A tryptophan sits partway along a helix near the C-terminus of our target, an ArsR/SmtB family metalloregulator from Actinomycetes, with leucines and charged side chains for neighbors. We started from an 87-residue minibinder laid along that helix. All the structures and binding effects here came from a prediction model, and none was measured in a lab.

The target sequence: MNASPAVDGVVVELCAVLGDETRWQILTLLGARAASASELSRELPVSRQAIAKHLELLAQVGLAERERAGREVRYRALGSRLTELAEQLETIGRGWDVRLARLKDVAESLPQE

The starting binder: SRERFARYRRAAPDFGPYSPFLREAIDLFEAKHRIVEAAERFPGLSRFYVEFLAGRFRELHAIVREVRRRVPRNPDLRRLLSAMLAE

Predicted structure:
């Protein structure tokens, strides 16, 4: 299925990753400080193994970045992808605003019964 | 859905001075339909696109509904506008 002009494949993938409530909670915690799966499992009712899989997916799409801290794998949040999403949403919204204003102008010029 | 919007487009020229309005409205309803359809297929999209655009979708419906109110004696046009509003 081809992506429509209003929704592209990169944005769809990012939104799908962020749509999971556990992944959203993980990203929120990472925004405060870098953390490992072990540390996050103490904050969330989710197994360490499941959190590790979520962290790998977040890193794969560029929402988090792995960093080393000795033997433990830690992750930090990255804001650049979220900024890109926000900019794309704003662009789409402005496109709708322009077209709705035009539609309204055309509607005002229509015959009335 | 693609078939329905193609059908609406084929009907739009039949309505004379309303045709430019209908063409743009149909395009906007199809754009909305595609966003909603994508949100149904991809779990996170509703949070970011459908809710972000909800006010714009409501405005689209309000504009089309007002045009429908203004044409009480044109049943074919009202049927088309009502079909679009059901999208």
């Amino acid at each position: 299925m081809n992506a429509s002009p209003a929704v592209d494949g990169v944005v769809v993938e990012l939104c799908a990753v962020l749509g999971d409530e556990t992944r959203w909670q993980i990203l929120t915690l990472l925004g405060a400080r870098a953390a490992s799966a072990s540390e996050l499992s103490r904050e969330l009712p989710v197994s360490r193994q499941a959190i590790a899989k979520h962290l790998e997916l977040l890193a794969q799409v560029g929402l988090a970045e792995r960093e080393r801290a000795g033997r433990e794998v830690r992750y930090r949040a990255l804001g650049s992808r979220l900024t890109e999403l926000a900019e794309q949403l704003e662009t789409i919204g402005r496109g709708w605003d322009v077209r709705l204003a035009r539609l309204k102008d055309v509607a005002e010029s229509l015959p009335q019964e | 859905s693609r078939e329905r919007f193609a059908r609406y487009r084929r009907a739009a020229p039949d309505f004379g001075p309303y045709s430019p309005f209908l063409r743009e409205a149909i395009d906007l309803f199809e754009a909305k339909h595609r966003i909603v359809e994508a949100a149904e297929r991809f779990p996170g999209l509703s949070r970011f696109y459908v809710e972000f655009l909800a006010g714009r979708f409501r405005e689209l419906h309000a504009i089309v509904r007002e045009v429908r109110r203004r044409v009480p004696r044109n049943p074919d046009l009202r049927r088309l506008l009502s079909a679009m509003l059901a999208e």

The binder's second and third helices surrounded that tryptophan, Trp96, with Leu28, Ile35, Leu53, Phe57 and Leu60. Further along, its Phe21 lay against the target's Leu103, Val106, Ala107 and Leu110. In the other direction, its Leu45 and Phe48 reached the target's Cys15. Each mutant was built from the best design so far, the working design, and compared with it.

The predicted interface for A31D/R34E/F42N was better than that of the starting binder. In the second helix, Ala31 had only grazed the target's Trp96, whereas Asp31 formed a salt bridge with the target's Arg99, replacing one from the binder's Glu24. Glu34 made only faint contact, and Asn42, in a loop, gave up the phenylalanine's contact with the target's Val12. The new charge pairing may have helped, though the three mutations could not be separated. This mutant became the working design.

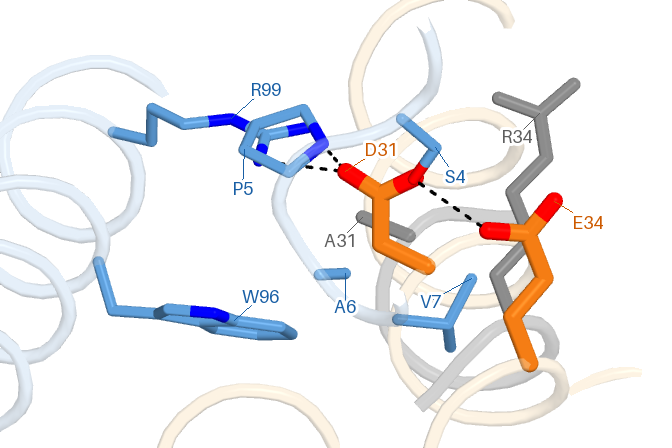
A31D and R34E near the target's Val7, Trp96 and Arg99, with old side chains in gray, new ones in orange and target residues in blue. Throughout, dashed lines are the polar contacts of just the one model drawn; only those that persist from model to model count as bonds in the text.

The L53Y/F57H/E59S variant, set against the working design, was a weaker predicted binder, and we dropped it. Tyr53 and His57, in the third helix, still touched the target's Trp96, but Ser59 hardly reached Leu100, and the binder's Tyr49 lost the target's Leu89 and Ile92. More polar rings may have suited this greasy patch less well.

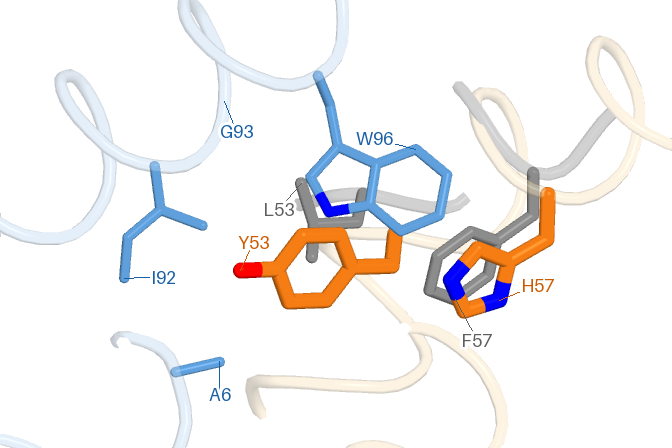
L53Y and F57H beside the target's Ala6, Ile92 and Trp96.

Once P17V/F21R/I63D was introduced, the modelled interaction was severely undermined. No reliable complex emerged, leaving only the old contacts to reason from. Pro17 had rested on the target's Pro111, while Phe21 and Ile63 had both covered its Leu103. Putting charges on that nonpolar surface was probably costly. The mutant was discarded.

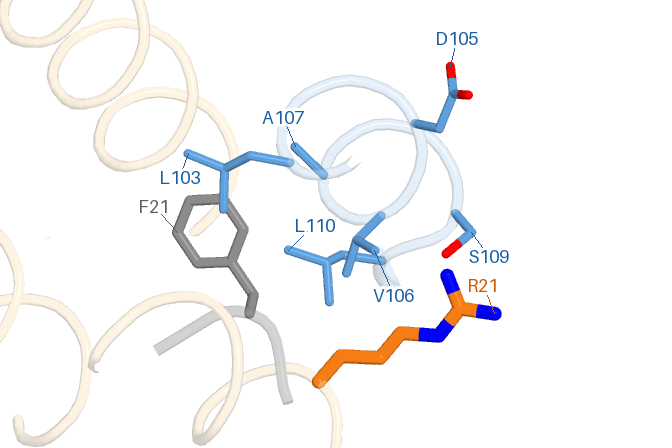
F21R laid onto the earlier design's pose, near the target's Leu103, Val106 and Leu110.

D27A/L28Q/R47F seemed to diminish predicted affinity sharply and was also set aside. The model could not place this binder with confidence. Asp27 had been marginal, but Leu28 had spanned the target's Trp96, Arg99 and Leu103, and Arg47 had paired with its Glu21. Losing either the hydrophobic bridge or the charge pair could explain the drop.

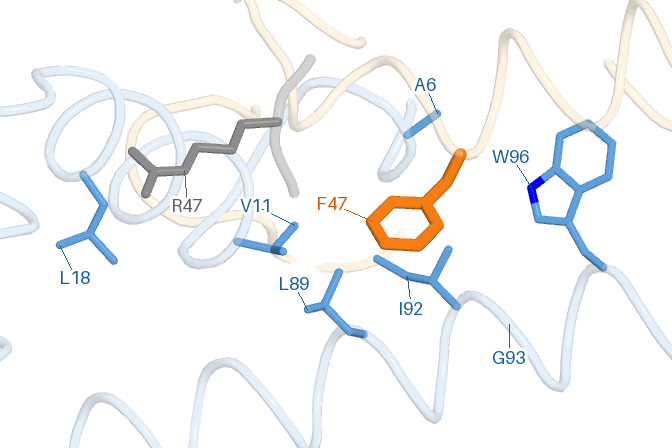
R47F laid onto the earlier design's pose, with the target's Leu18, Leu89 and Trp96.

F21K/E34M/L60N was computed to be strongly unfavorable, with no trustworthy binding arrangement, so the working design stayed. A charge again replaced the ring at binder position 21, and a polar amide replaced Leu60, which had covered the target's Leu100. Both looked like likelier causes than changing the peripheral Glu34.

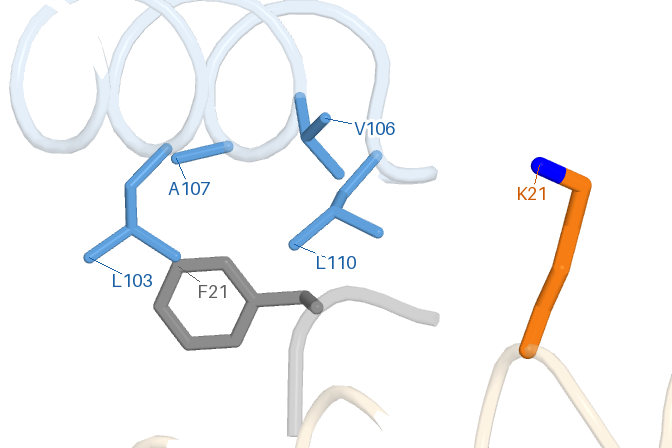
F21K laid onto the earlier design's pose, facing the target's Leu103, Val106, Ala107 and Leu110.

For A25L/L28T/R56D, the modelled interface was worse than the working design's, and we did not keep it. Leu25 only brushed the target's Leu103, as alanine had. The shorter Thr28 lost the target's Trp96 and Arg99. Arg56 had lain across the target's Trp96 and formed a salt bridge with Asp97; Asp56 abandoned the ring and put negative charge beside negative charge, a likely penalty.

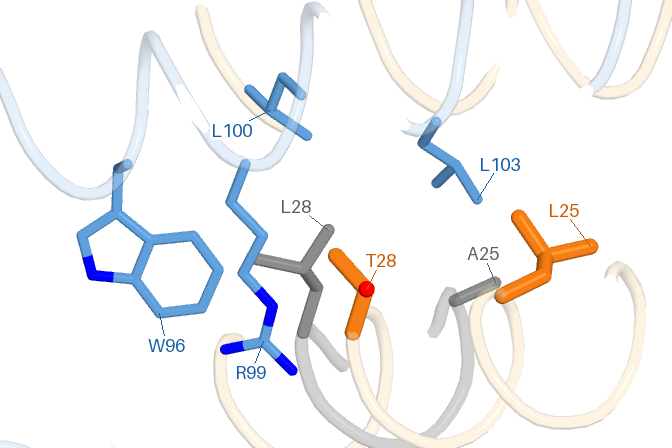
L28T and A25L with the target's Trp96, Arg99 and Leu103.

The A25L/Y49L/V71Y variant was a stronger predicted binder and became the working design. This time Leu25 settled against the target's Leu103. Leu49 kept the tyrosine's contacts with the target's Leu89 and Ile92, while losing Ala6 and Val11. Val71, in a loop, had touched only the target's Glu113, but Tyr71 also reached Leu110 and Pro111 and hydrogen bonded to the proline's backbone, in place of the binder's Tyr18. Better nonpolar coverage was a plausible reason, though no single mutation could claim it.

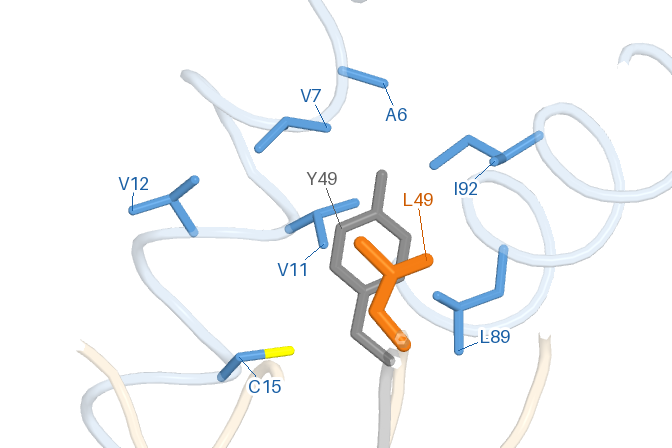
Y49L among the target's Ala6, Val11, Leu89 and Ile92.

With P20R/L45A/Y71V in place, the predicted interaction was roughly preserved, and the working design stood. Arg20 gained contact with the target's Val106 but sat near the like charge of Arg102. Ala45 kept the target's Cys15 and traded Val12 for Ala16. Val71 lost the tyrosine's contacts, but the binder's Tyr18 recovered its hydrogen bond, which hinted that the two tyrosines could cover for each other.

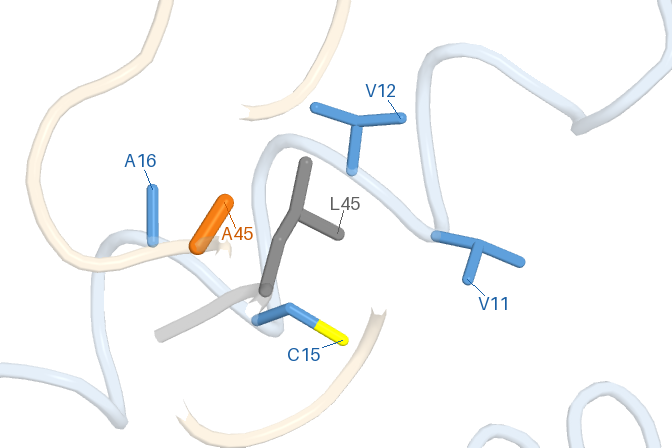
L45A beside the target's Val12, Cys15 and Ala16.

L25A/A38L/L45A seemed to lower predicted affinity and was not carried forward. Ala25 loosened the contact with the target's Leu103, Leu38 merely skimmed its Val12, and Ala45 behaved as before. Since the previous mutant had tolerated L45A, suspicion fell on the other two mutations, although gains elsewhere could have masked its cost there.

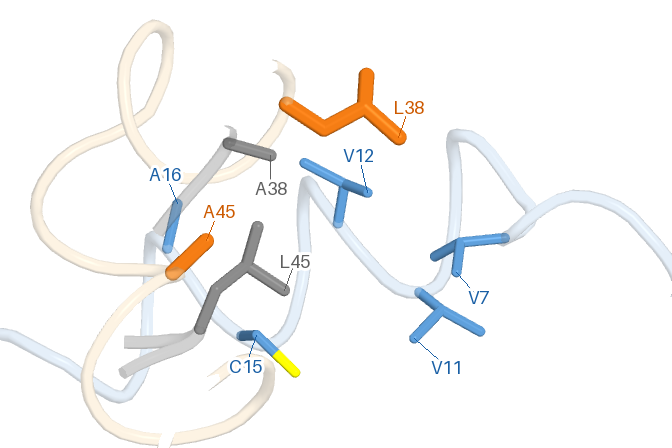
L45A and A38L near the target's Val7, Val12 and Cys15.

E34D/I35L/F52K had no clear effect on computed binding, so we kept the working design. Position 34 stayed clear of the target, and Leu35 touched the target's Trp96 less than isoleucine had. Lys52 lost the target's Gly93 but still lay along Leu89 and added a salt bridge to Glu90. Lysine's long hydrocarbon stem and charged tip apparently suited this mixed surface.

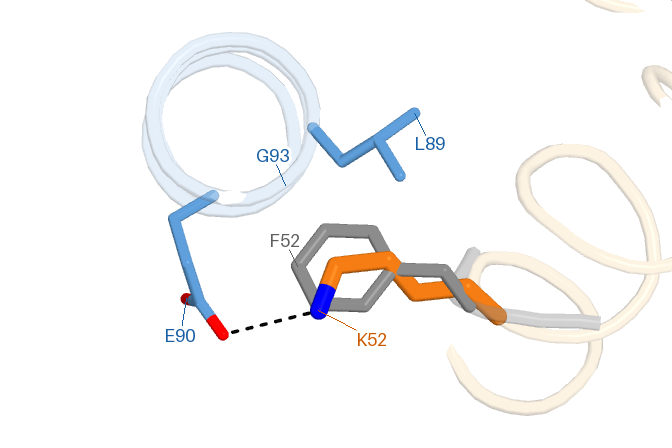
F52K with the target's Leu89, Glu90 and Gly93.

The predicted interface for F21Y/K32D/E59Y was far worse, and the mutant was dropped. It yielded no dependable structure of the complex. Tyr21 added a hydroxyl to a ring that had faced nonpolar residues, Asp32 removed the long lysine that had leaned on the target's Trp96, and Tyr59 added bulk by the target's Leu100. Any of these could have been responsible.

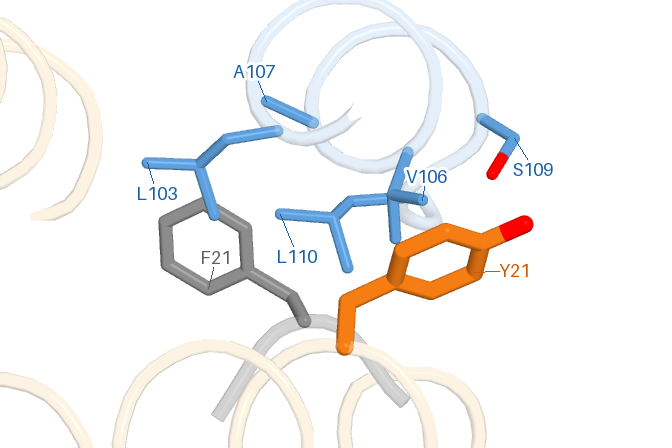
F21Y laid onto the earlier design's pose, near the target's Leu103, Val106 and Leu110.

The D31T/F52V/V67L variant was predicted to bind about as well as the working design, which it did not replace. Thr31 exchanged the salt bridge with the target's Arg99 for contact with Trp96, and the binder's Glu24 switched from Arg102 to Arg99, perhaps compensating. Val52 and Leu67 had only a light hold on the target's Leu89 and Leu110, respectively, suggesting some latitude at both positions.

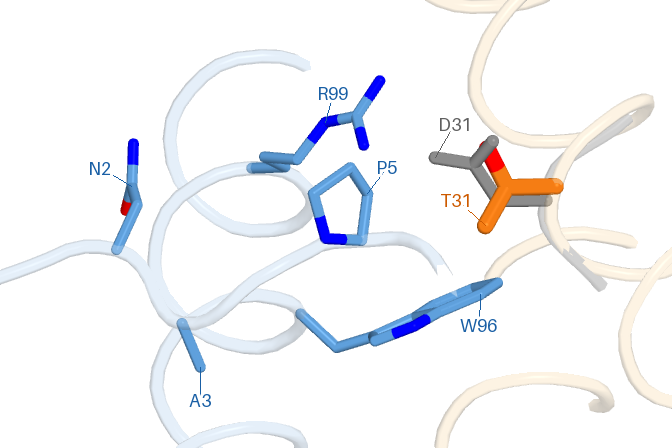
D31T near the target's Trp96 and Arg99.

Once I35G/G44P/R47K was made, the computed interaction was badly weakened, and the binder had no convincing placement. Gly35 removed a side chain from beside the target's Trp96, Pro44 constrained the backbone near its Cys15, and Lys47 replaced the arginine that had engaged its Glu21 and Trp24. Glycine and proline can both disturb helices, so the binder's own fold may have suffered. We discarded it.

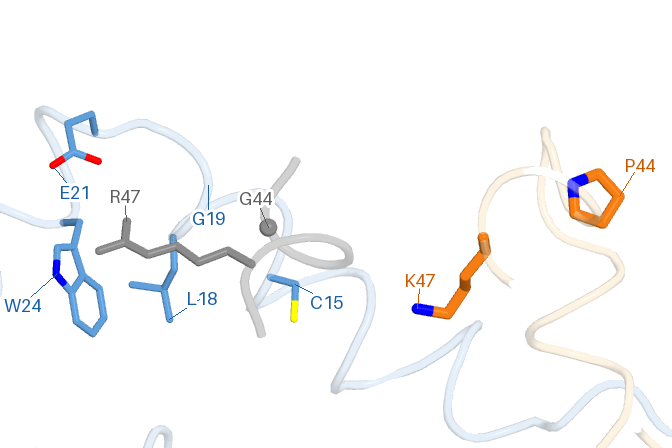
G44P and R47K laid onto the earlier design's pose, with the target's Cys15, Glu21 and Trp24.

D27R/L45F/E59D appeared to cut predicted affinity steeply and was not kept. Arg27 remained at the fringe of the target's Arg99, now with a like charge. Phe45 kept the target's Cys15 but lost Val12, as did the binder's Asn42, and the shorter Asp59 scarcely reached the target's Leu100. These modest shifts did not fully explain so large a fall.

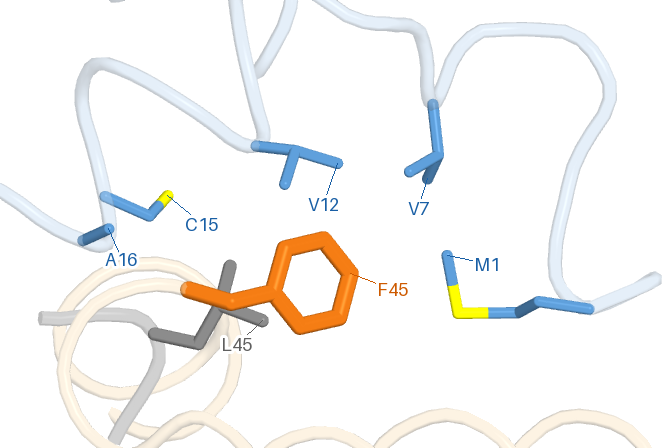
L45F, with the old binder laid onto the new pose, beside the target's Val12, Cys15 and Ala16.

F21W/E24R/D31E was predicted to be highly unfavorable and was set aside, with no credible complex to inspect. Trp21 enlarged the ring facing the target's Leu103, and Glu31 lengthened the acid that had paired with its Arg99. Arg24 replaced a salt bridge partner of the target's Arg102 with a positive charge, making repulsion a reasonable suspect.

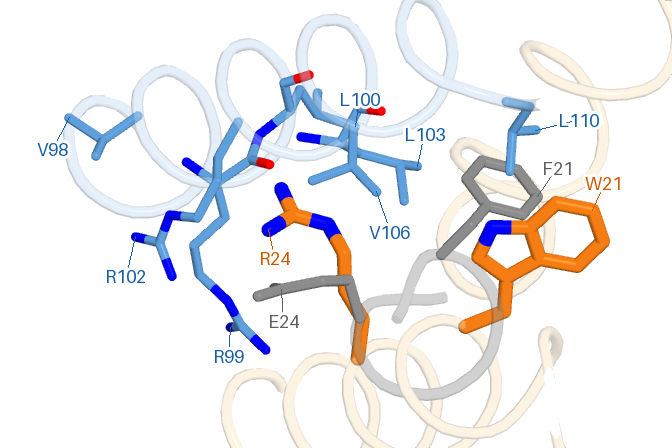
F21W and E24R laid onto the earlier design's pose, near the target's Arg99, Arg102 and Leu103.

For N42D/R70N/P72R, the modelled interface was much poorer, and the working design stayed. Asn42 had by now been hydrogen bonding to the target's backbone at Val12 and Ala16; Asp42, whose side chain cannot normally donate such bonds, lost both. Asn70 lost the arginine's bond to the backbone of the target's Ala107, and Arg72 let go of its Glu113. Both ends of the interface seemed to loosen together.

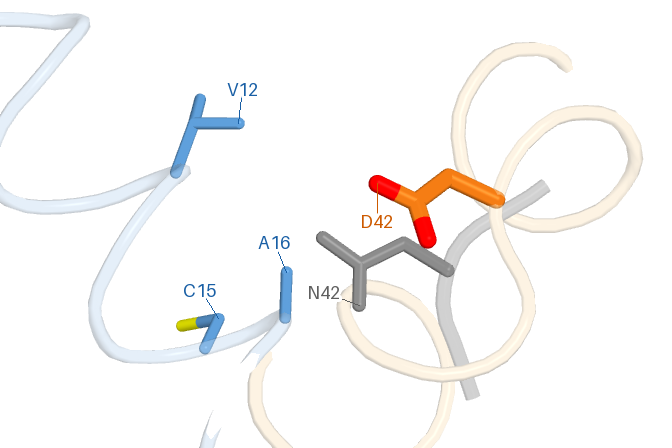
N42D beside the target's Val12, Cys15 and Ala16.

The best design overall therefore combined A31D/R34E/F42N with A25L/Y49L/V71Y. It was predicted to bind better than the starting binder, with a confidently modelled interface.

Its sequence: SRERFARYRRAAPDFGPYSPFLRELIDLFEDKHEIVEAAERNPGLSRFLVEFLAGRFRELHAIVREVRRRYPRNPDLRRLLSAMLAE

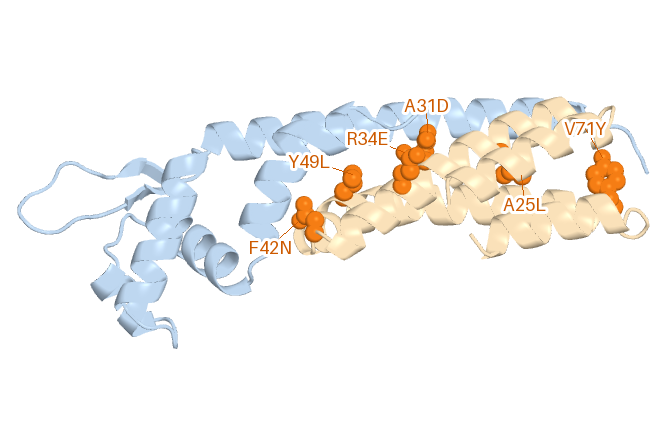
The whole final complex, with the target in pale blue, the binder in pale orange and side chains that differ from the start as orange spheres.

With the caveat that mutations always came in groups, the predictions favored a continuous nonpolar face along the target's Trp96, Leu100 and Leu103. The binder supplied it with aliphatic side chains at 25, 28, 35, 53, 60 and 63, and phenylalanines at 21 and 57. Every mutant that replaced Phe21 fared far worse, even with another aromatic ring.

Around that core, the predictions favored complementary charges: binder acids at 24 and 31 for the target's Arg102 and Arg99, and arginines at 47 and 56 for its Glu21 and Asp97. Hydrogen bond donors at binder positions 42 and 70 suited the target's backbone at either end, while positions 34, 52 and 67 looked more forgiving. The changes to avoid, by these predictions, were polar or charged groups in the nonpolar core, charge reversals at the salt bridges, and glycine or proline newly placed in the contacting helices.